# Refining a nanobody against cytochrome c6, one step at a time

The target is cytochrome c6 from an unclassified Moorena cyanobacterium.

Target sequence: MDPAALAKSAQVFAGNCASCHAGGKNLINAQKTLKKDALEKYGMYSKDKIVYQITNGKPPMPAFKGRLKPDVITALADYVLYQADNGWQ

The binder is a nanobody, numbered here straight along its chain.

Starting design: QVQLVESGGGLVQAGGSLRLSCAASGYISSAFFVGWFRQAPGKEREGVAAMQVSDGYILYADSVKGRFTISRDKGKNTVYLQMDSLKPEDTATYYCAAFEFSPDYKIKAHWGQGTQVTVSS

Folding the sequences together gives this model.
Amino acid sequence: MDPAALAKSAQVFAGNCASCHAGGKNLINAQKTLKKDALEKYGMYSKDKIVYQITNGKPPMPAFKGRLKPDVITALADYVLYQADNGWQ
Amino acid sequence: QVQLVESGGGLVQAGGSLRLSCAASGYISSAFFVGWFRQAPGKEREGVAAMQVSDGYILYADSVKGRFTISRDKGKNTVYLQMDSLKPEDTATYYCAAFEFSPDYKIKAHWGQGTQVTVSS
């Protein structure tokens, strides 16, 4: 991920996701984190699946379709995978 | 703007019960999610019980399933947490929270000040 794309995605993540997912955690469902081992365990270590879940939601996670543009959702999925690969630094 | 105030905490013997209340000023129905969270000293805040406002879908932490019940009154300005079969491990400050989308599509979290629950053996 180039530095500018990373910085922008971090900003979007901070505004839209970090209320529940700060540091790759899951405040609401503590076992289903965004850390690599949890993503692998729950079958979510996949860009397409992360894009689908951000778009459509999964209770209690809200849907972001219509709130975030599709290219922004795709960039968030890349950001989540990048951070999972790097330990959420 | 939502303001949240918890009440109902206290000291209770193991095996006992408490009922927490969270009163909201303003429309809690503008939130997509309301829930109860807890934080013990030296630990991170964790979700205890959560309710999706639109359809009433409920999620509990595994550690409290079967013992705690989240509910909301029909006016939807008060959220409750009924805590039964309490254990010393449930000792924490309990917070209610409401999550809403702000006008710029960011998520805004509203937190109460917390109420202390202490479970003695």

The structures and the changes in binding described here come from computation; nobody has measured them.

1. The first step makes two changes, F33L in CDR1 and Y105D in CDR3. The binder with both should bind the target far more avidly than the starting design, so both are carried forward. The starting design has no reliable modelled pose, so what Phe33 and Tyr105 did before is unknown. In the new model, Leu33 rests against the target's Ile28 and Pro60, a greasy side chain on greasy neighbors. Asp105 forms a salt bridge with the target's Arg67. That pairing of opposite charges probably helps, but the two changes came together and can't be credited separately.

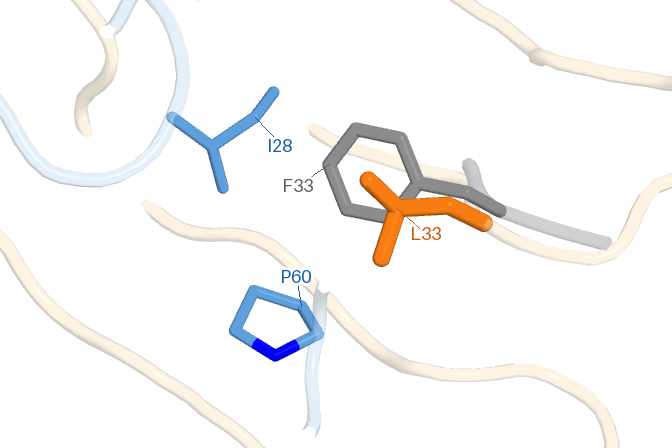
F33L in close-up, with the old side chain in gray, the new one in orange and the target's Ile28 and Pro60 in blue. Here and below, any dashes link polar atoms that lie close in one sampled model; the text counts only contacts that most of the models share.

2. Next come L33I in CDR1 and K106L in CDR3. Where these are made, the binder's predicted affinity slips a long way, and the best design so far stays as it was. In that design Leu33 touches the target's Ile28 and Pro60, and Lys106 lies against Gly15. The variant has no dependable pose, so its new contacts can't be read. Isoleucine is as greasy as leucine but shaped differently, while K106L removes a positive charge; either could matter.

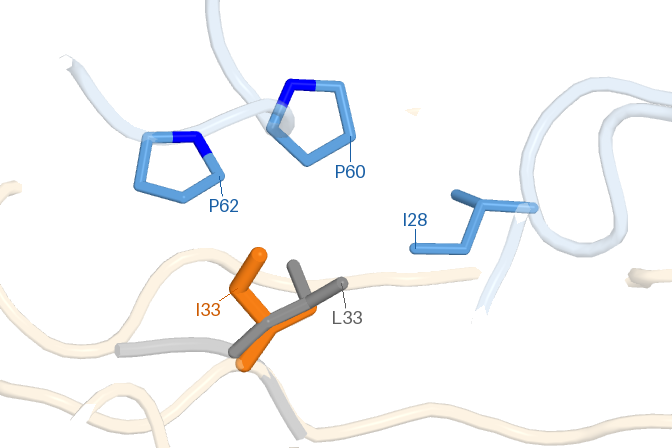
L33I beside the target's Ile28, Pro60 and Pro62.

3. This step pairs D105E with I107E, both in CDR3. Variant D105E plus I107E, scored against the target: a large predicted loss in affinity. Neither change is kept. Ile107 had sat against the target's Asn16 and Phe64, with a backbone-to-backbone hydrogen bond to Gly15. Asp105 had held Arg67 by its salt bridge. No trustworthy pose shows what replaces these contacts. A likely problem is the charge that I107E puts beside Phe64, since D105E keeps its own charge and only lengthens the side chain.

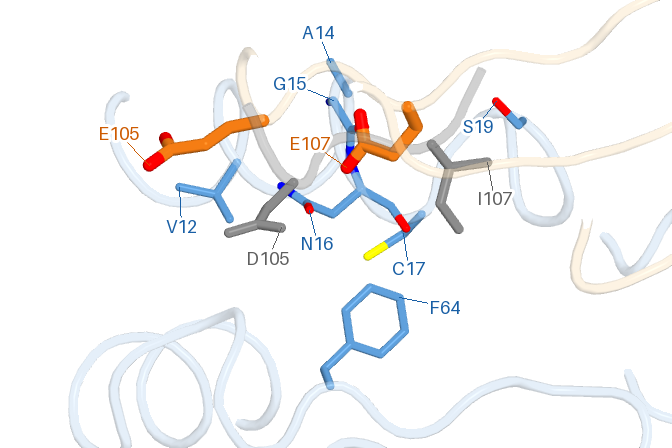
I107E and D105E laid onto the earlier design's pose, near the target's Gly15, Asn16, Ser19 and Phe64.

4. Q52T in CDR2 and F99M in CDR3 are tried together. Note on this pair: predicted binding goes down, plainly though not drastically, and the best design so far stands. Thr52 still touches the target's Pro59 and adds Pro60. Met99 keeps Cys20 but gives up Ser19 and Ile28, both of which Phe99 had reached, and Leu33 loses its hold on Ile28 too. The loss of the flat aromatic ring at 99 is a reasonable suspect, though the pair was not separated.

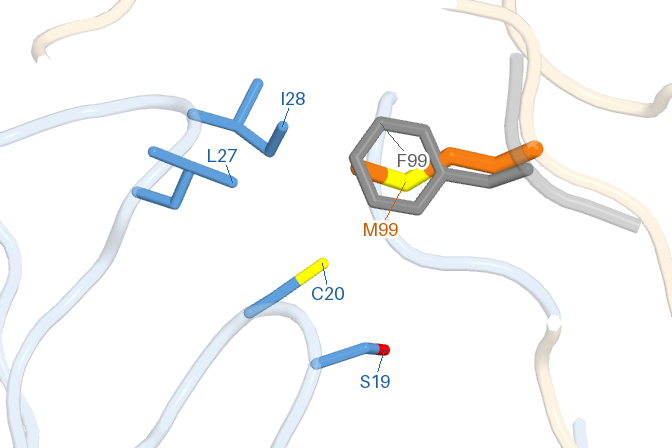
F99M near the target's Ser19, Cys20, Leu27 and Ile28.

5. Now L33S in CDR1 joins I107T in CDR3. The verdict on this variant: a much impaired binder, by prediction, so both changes are dropped. Ser33 makes a hydrogen bond to the backbone of the target's Pro60 but no longer covers Ile28. Thr107 keeps the contacts of Ile107 and adds hydrogen bonds to Ser19 and to the backbone of Asn16. Elsewhere, Phe99 loses Ile28, Glu44 loses its packing against Lys25, and Asp105 loses its packing against Arg67. The new polar contacts apparently don't repay the greasy contact given up.

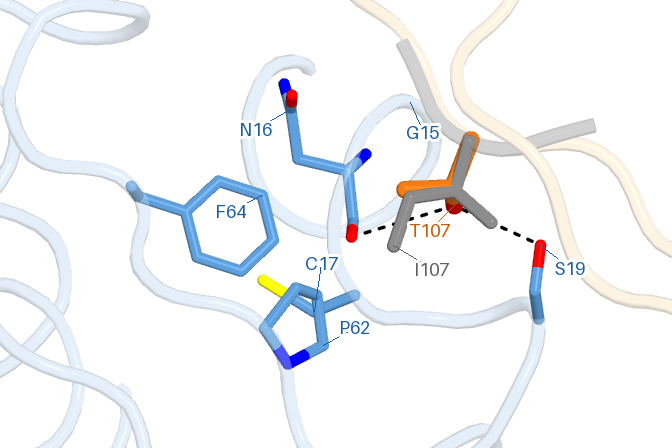
I107T among the target's Gly15, Asn16, Ser19 and Phe64.

6. Four changes arrive at once: L33Q in CDR1, and F99R, F101L and D105L in CDR3. With them in place, the binder is predicted to fall far short of the best design so far, which is retained. The residues replaced had covered much of the site: Leu33 on the target's Ile28 and Pro60, Phe99 on Ser19, Cys20 and Ile28, Phe101 on Pro62, Phe64 and Arg67, and Asp105 bridged to Arg67. The variant's own pose is unreliable. Polar or charged groups now face greasy surface, and a greasy one faces Arg67, which probably suits neither.

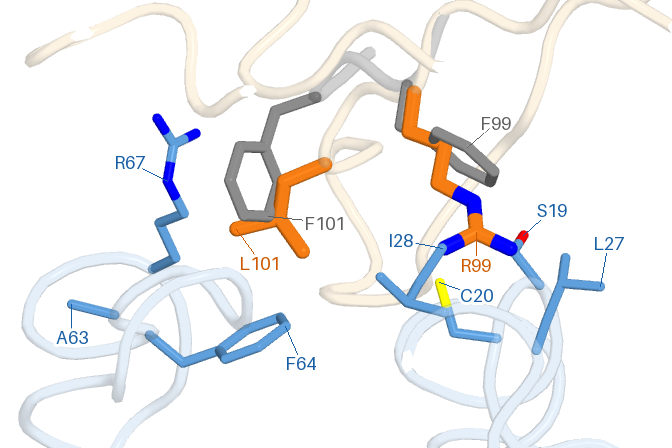
F99R and F101L laid onto the earlier design's pose, near the target's Cys20, Ile28, Phe64 and Arg67.

7. This step combines A50V in CDR2 with F99W, K106Y and A109L in CDR3. The binder with these four changes should bind the target far less avidly than the best design so far, and none is kept. Several local contacts look fuller: Val50 now rests on the target's Ile28 and Pro60, and Trp99 gains Leu27 while losing Ser19. Tyr106 still touches Gly15, and Leu109 only grazes Ser19 and Leu27. But in the framework, Phe37 loses Ile28, Glu44 loses Lys25, and Gly47 loses a backbone hydrogen bond with Leu27. Perhaps the added bulk pushes the binder slightly out of place.

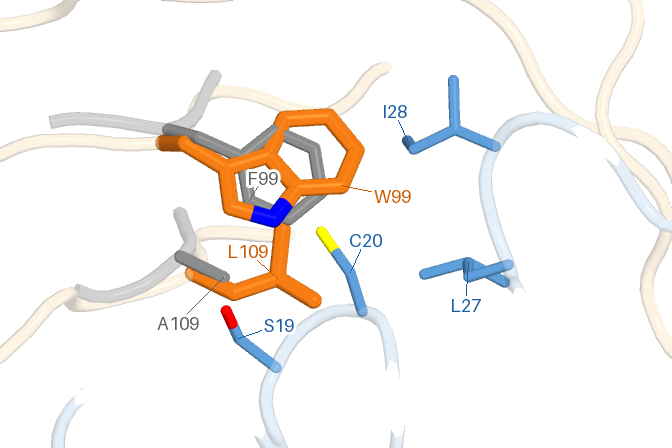
F99W and A109L near the target's Ser19, Cys20, Leu27 and Ile28.

8. The changes here are L33F in CDR1, Y57M in CDR2, and D105E and A109I in CDR3. Where they are made, the predicted affinity drops heavily, and the best design so far is unchanged. L33F restores the phenylalanine of the starting design. Before the step, Leu33 met the target's Ile28 and Pro60, Tyr57 lay on Pro59, Asp105 bridged to Arg67, and Ala109 made only slight contact with Ser19. The model gives no dependable pose afterward, so the contacts can't say which change does the harm.

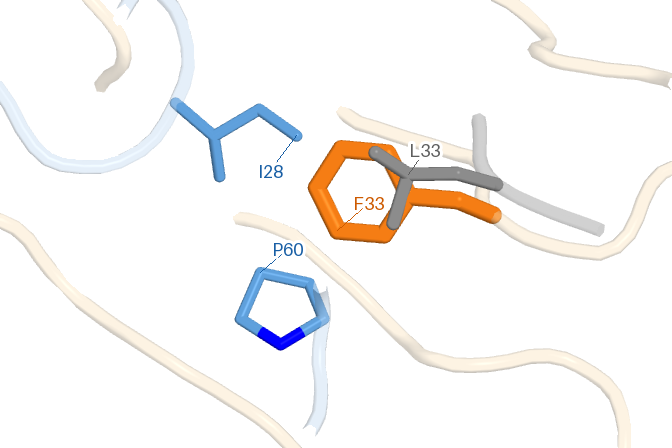
L33F beside the target's Ile28 and Pro60.

9. Y57H and L59V in CDR2 go in with I107V and A109Y in CDR3. This variant, scored against the target, shows a large predicted loss in affinity, and all four changes are set aside. Tyr57 had touched the target's Pro59, Leu59 had covered Asn29 and Pro60, and Ile107 had sat on Asn16 and Phe64. Ala109 had lain lightly by Ser19. The variant's pose is too uncertain to read. A109Y is the largest jump in size, so crowding near Ser19 is possible, but unproven.

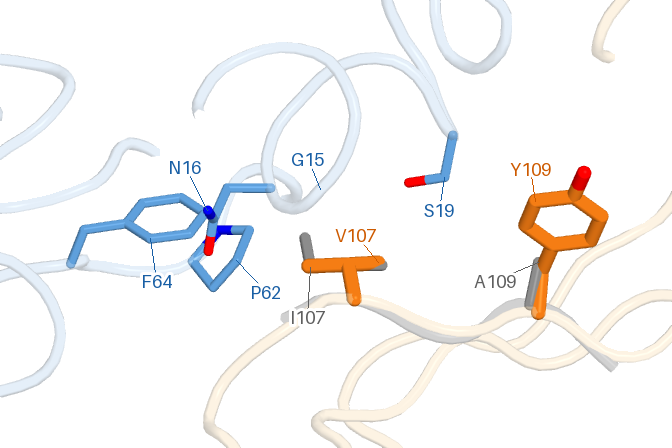
I107V and A109Y near the target's Gly15, Asn16, Ser19 and Phe64.

10. F32Y in CDR1 is paired with L59D in CDR2. Note on the two: predicted binding goes down by a plain margin, and neither is carried forward. Tyr32 keeps the contact with the target's Pro62 that Phe32 had. Asp59 forms a hydrogen bond to Asn29 but gives up Leu59's contact with Pro60. Trading a greasy side chain for a charged one beside a proline is the likelier cost.

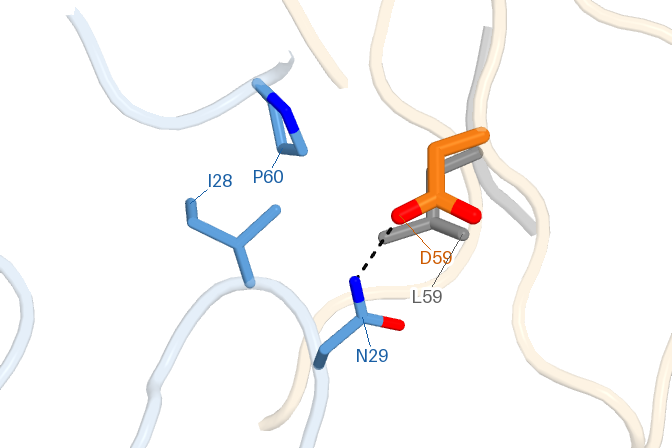
L59D near the target's Ile28, Asn29 and Pro60.

11. S29D in CDR1 is combined with F101W, K106R and I107V in CDR3. The verdict on this variant: an improved binder, by prediction, and all four changes join the best design so far. The contacts scarcely move. Trp101 touches the target's Pro62, Phe64 and Arg67 as Phe101 did, Arg106 stays on Gly15 with its positive charge kept, and Val107 holds Asn16, Phe64 and the backbone bond to Gly15. Asp29 has no steady target contact. Tryptophan's larger aromatic surface may contribute, but the contact list doesn't settle it.

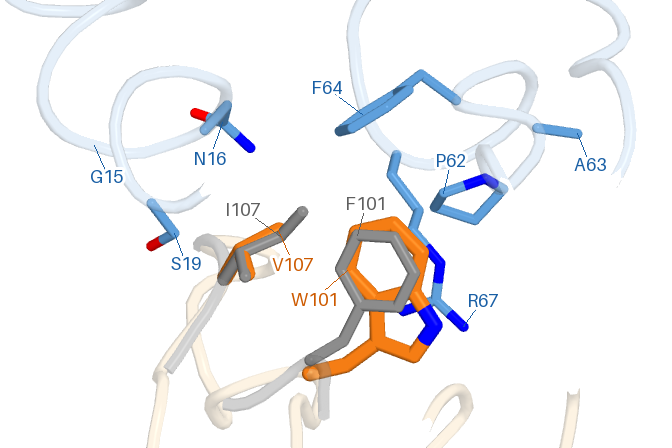
I107V and F101W near the target's Gly15, Asn16, Pro62, Phe64 and Arg67.

12. Y57T in CDR2 and V107F in CDR3 follow. With these in place, the binder is predicted to do far worse than the best design so far, so Tyr57 and Val107 stay. Thr57 has no steady contact where Tyr57 had touched the target's Pro59. Phe107 loses Asn16, Phe64 and the backbone bond to Gly15, and meets Ser19 instead. Arg45, Leu59 and Phe99 also lose contacts, with Leu27, Asn29 and Ser19 in turn. Phenylalanine is probably too large for the place valine occupies.

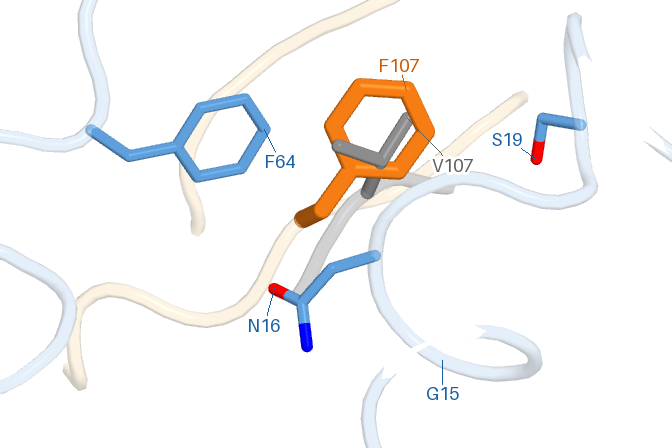
V107F near the target's Gly15, Asn16, Ser19 and Phe64.

13. Four changes come together: L33I in CDR1, A50G and L59V in CDR2, and A109P in CDR3. The binder carrying them should bind the target far less avidly than the best design so far, and none is adopted. Ile33 keeps the target's Pro60 but loses Ile28; Val59 keeps Pro60 but loses Asn29. Gly50 gives up Ala50's faint touch on Ile28, Pro109 still only brushes Ser19, and Arg45 loses Leu27. Smaller side chains at 50 and 59 probably leave part of the surface uncovered.

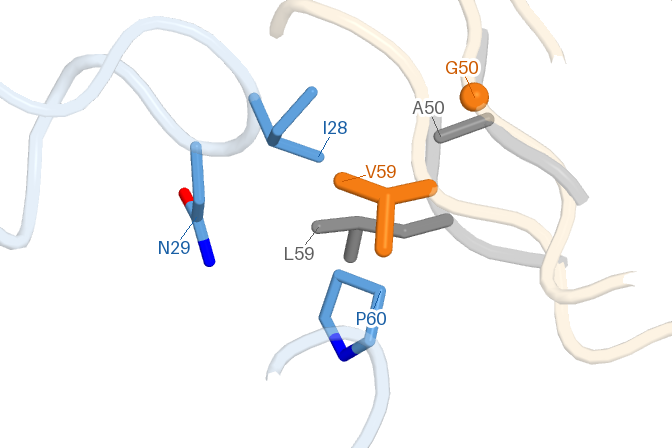
L59V and A50G near the target's Ile28, Asn29 and Pro60.

14. The next set is L33I in CDR1, Y57N in CDR2, and F99Y and D105G in CDR3. Where these are made, the predicted affinity falls steeply, and the best design so far holds. Ile33 and Tyr99 both lose the target's Ile28, though they keep Pro60 and Ser19 with Cys20, respectively. Asn57 has only a faint touch on Pro59. Gly105 has no side chain to bridge to Arg67, and Asp105's backbone hydrogen bond to Asn16 goes as well. Losing that charge pairing is a likely part of the cost.

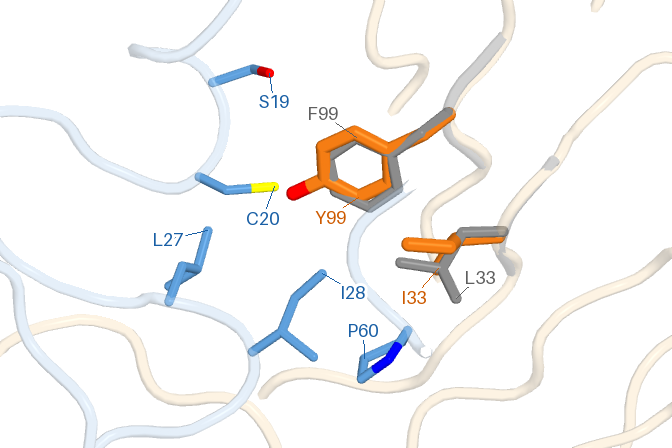
F99Y and L33I near the target's Ser19, Cys20, Ile28 and Pro60.

15. F32K in CDR1, Y57F in CDR2, and F99L and W101Y in CDR3 are tried as a group. The variant, scored against the target, shows a large predicted loss in affinity, and it is not kept. Phe32 had touched the target's Pro62, Tyr57 Pro59, Phe99 Ser19, Cys20 and Ile28, and Trp101 Pro62, Phe64 and Arg67. No reliable pose shows what follows. F32K is the sharpest shift in character, placing a charge where a greasy ring met a proline, so it may weigh most.

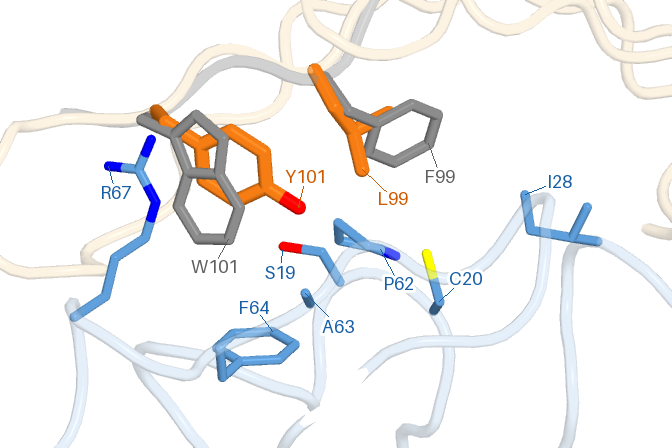
W101Y and F99L laid onto the earlier design's pose, near the target's Cys20, Ile28, Pro62, Phe64 and Arg67.

16. This step brings A31V in CDR1, Q52T in CDR2, and E100A and S102T in CDR3. Note on the four: predicted binding goes up, and all are carried forward. Thr52 moves from the target's Pro59 to Pro60. Positions 31, 100 and 102 have no steady target contact before or after, while Glu44 loses its packing against Lys25 and Arg45 loses Leu27. The contacts don't explain the gain.

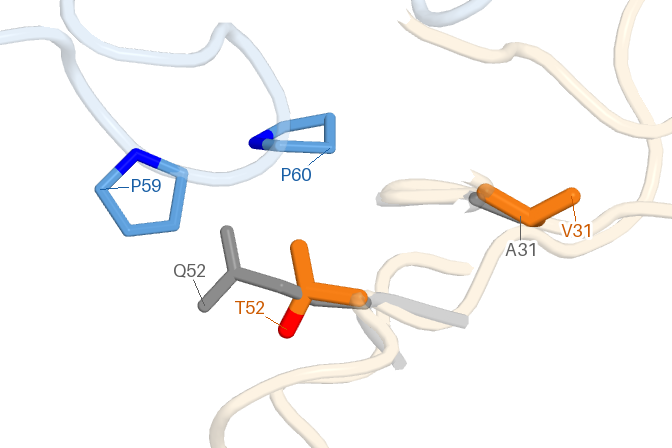
Q52T and A31V, with the target's Pro59 and Pro60.

That last variant is the best design overall, and its binding is predicted to be far stronger than the starting design's.

Final design: QVQLVESGGGLVQAGGSLRLSCAASGYIDSVFLVGWFRQAPGKEREGVAAMTVSDGYILYADSVKGRFTISRDKGKNTVYLQMDSLKPEDTATYYCAAFAWTPDDRVKAHWGQGTQVTVSS

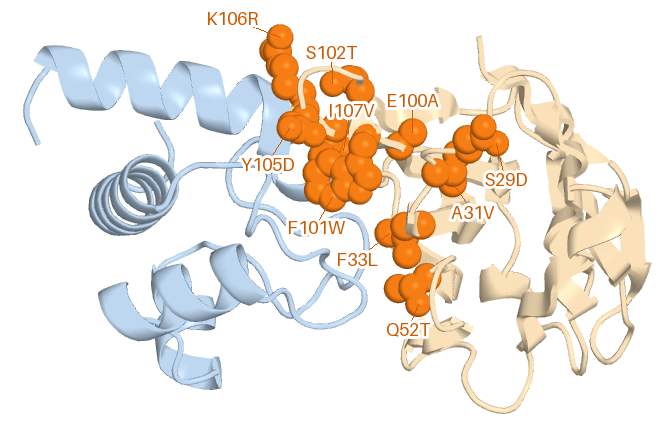
The whole final complex, with the target in pale blue, the binder in pale orange and the side chains that differ from the start as orange spheres.

What does this target want from a binder? The predictions favor a mostly greasy, aromatic surface with a few well-placed charges. Leu33 sits on the target's Ile28 and Pro60, and isoleucine, serine, glutamine and phenylalanine there all appeared in losing sets. Phe99 covers Ser19, Cys20 and Ile28; methionine, arginine, tryptophan, tyrosine and leucine fared no better. Position 101 calls for a large aromatic against Pro62, Phe64 and Arg67, with tryptophan in the best design.

In CDR2, Tyr57 on Pro59 and Leu59 on Ile28, Asn29 and Pro60 are worth keeping, since every set that replaced either one lost. Phe32 on Pro62 also looks best left alone.

For charge, Asp105 opposite Arg67 is the clearest case: glutamate, leucine and glycine all came with large losses. Arg106 suits its place by Gly15, where leucine and tyrosine appeared only in losing sets. Position 107 favors a compact greasy residue such as valine, which keeps the backbone bond to Gly15; glutamate, threonine and phenylalanine all came with losses.

The predictions advise against charge on the greasy patch, and against enlarging Ala50 or Ala109. Shrinking Ala50 to glycine did not help either. Threonine at 52 appeared once in a losing set and once in a winning one, so its value depends on its company or is small. Nearly every verdict here rests on changes made together, so these are leanings, not proofs for any single residue.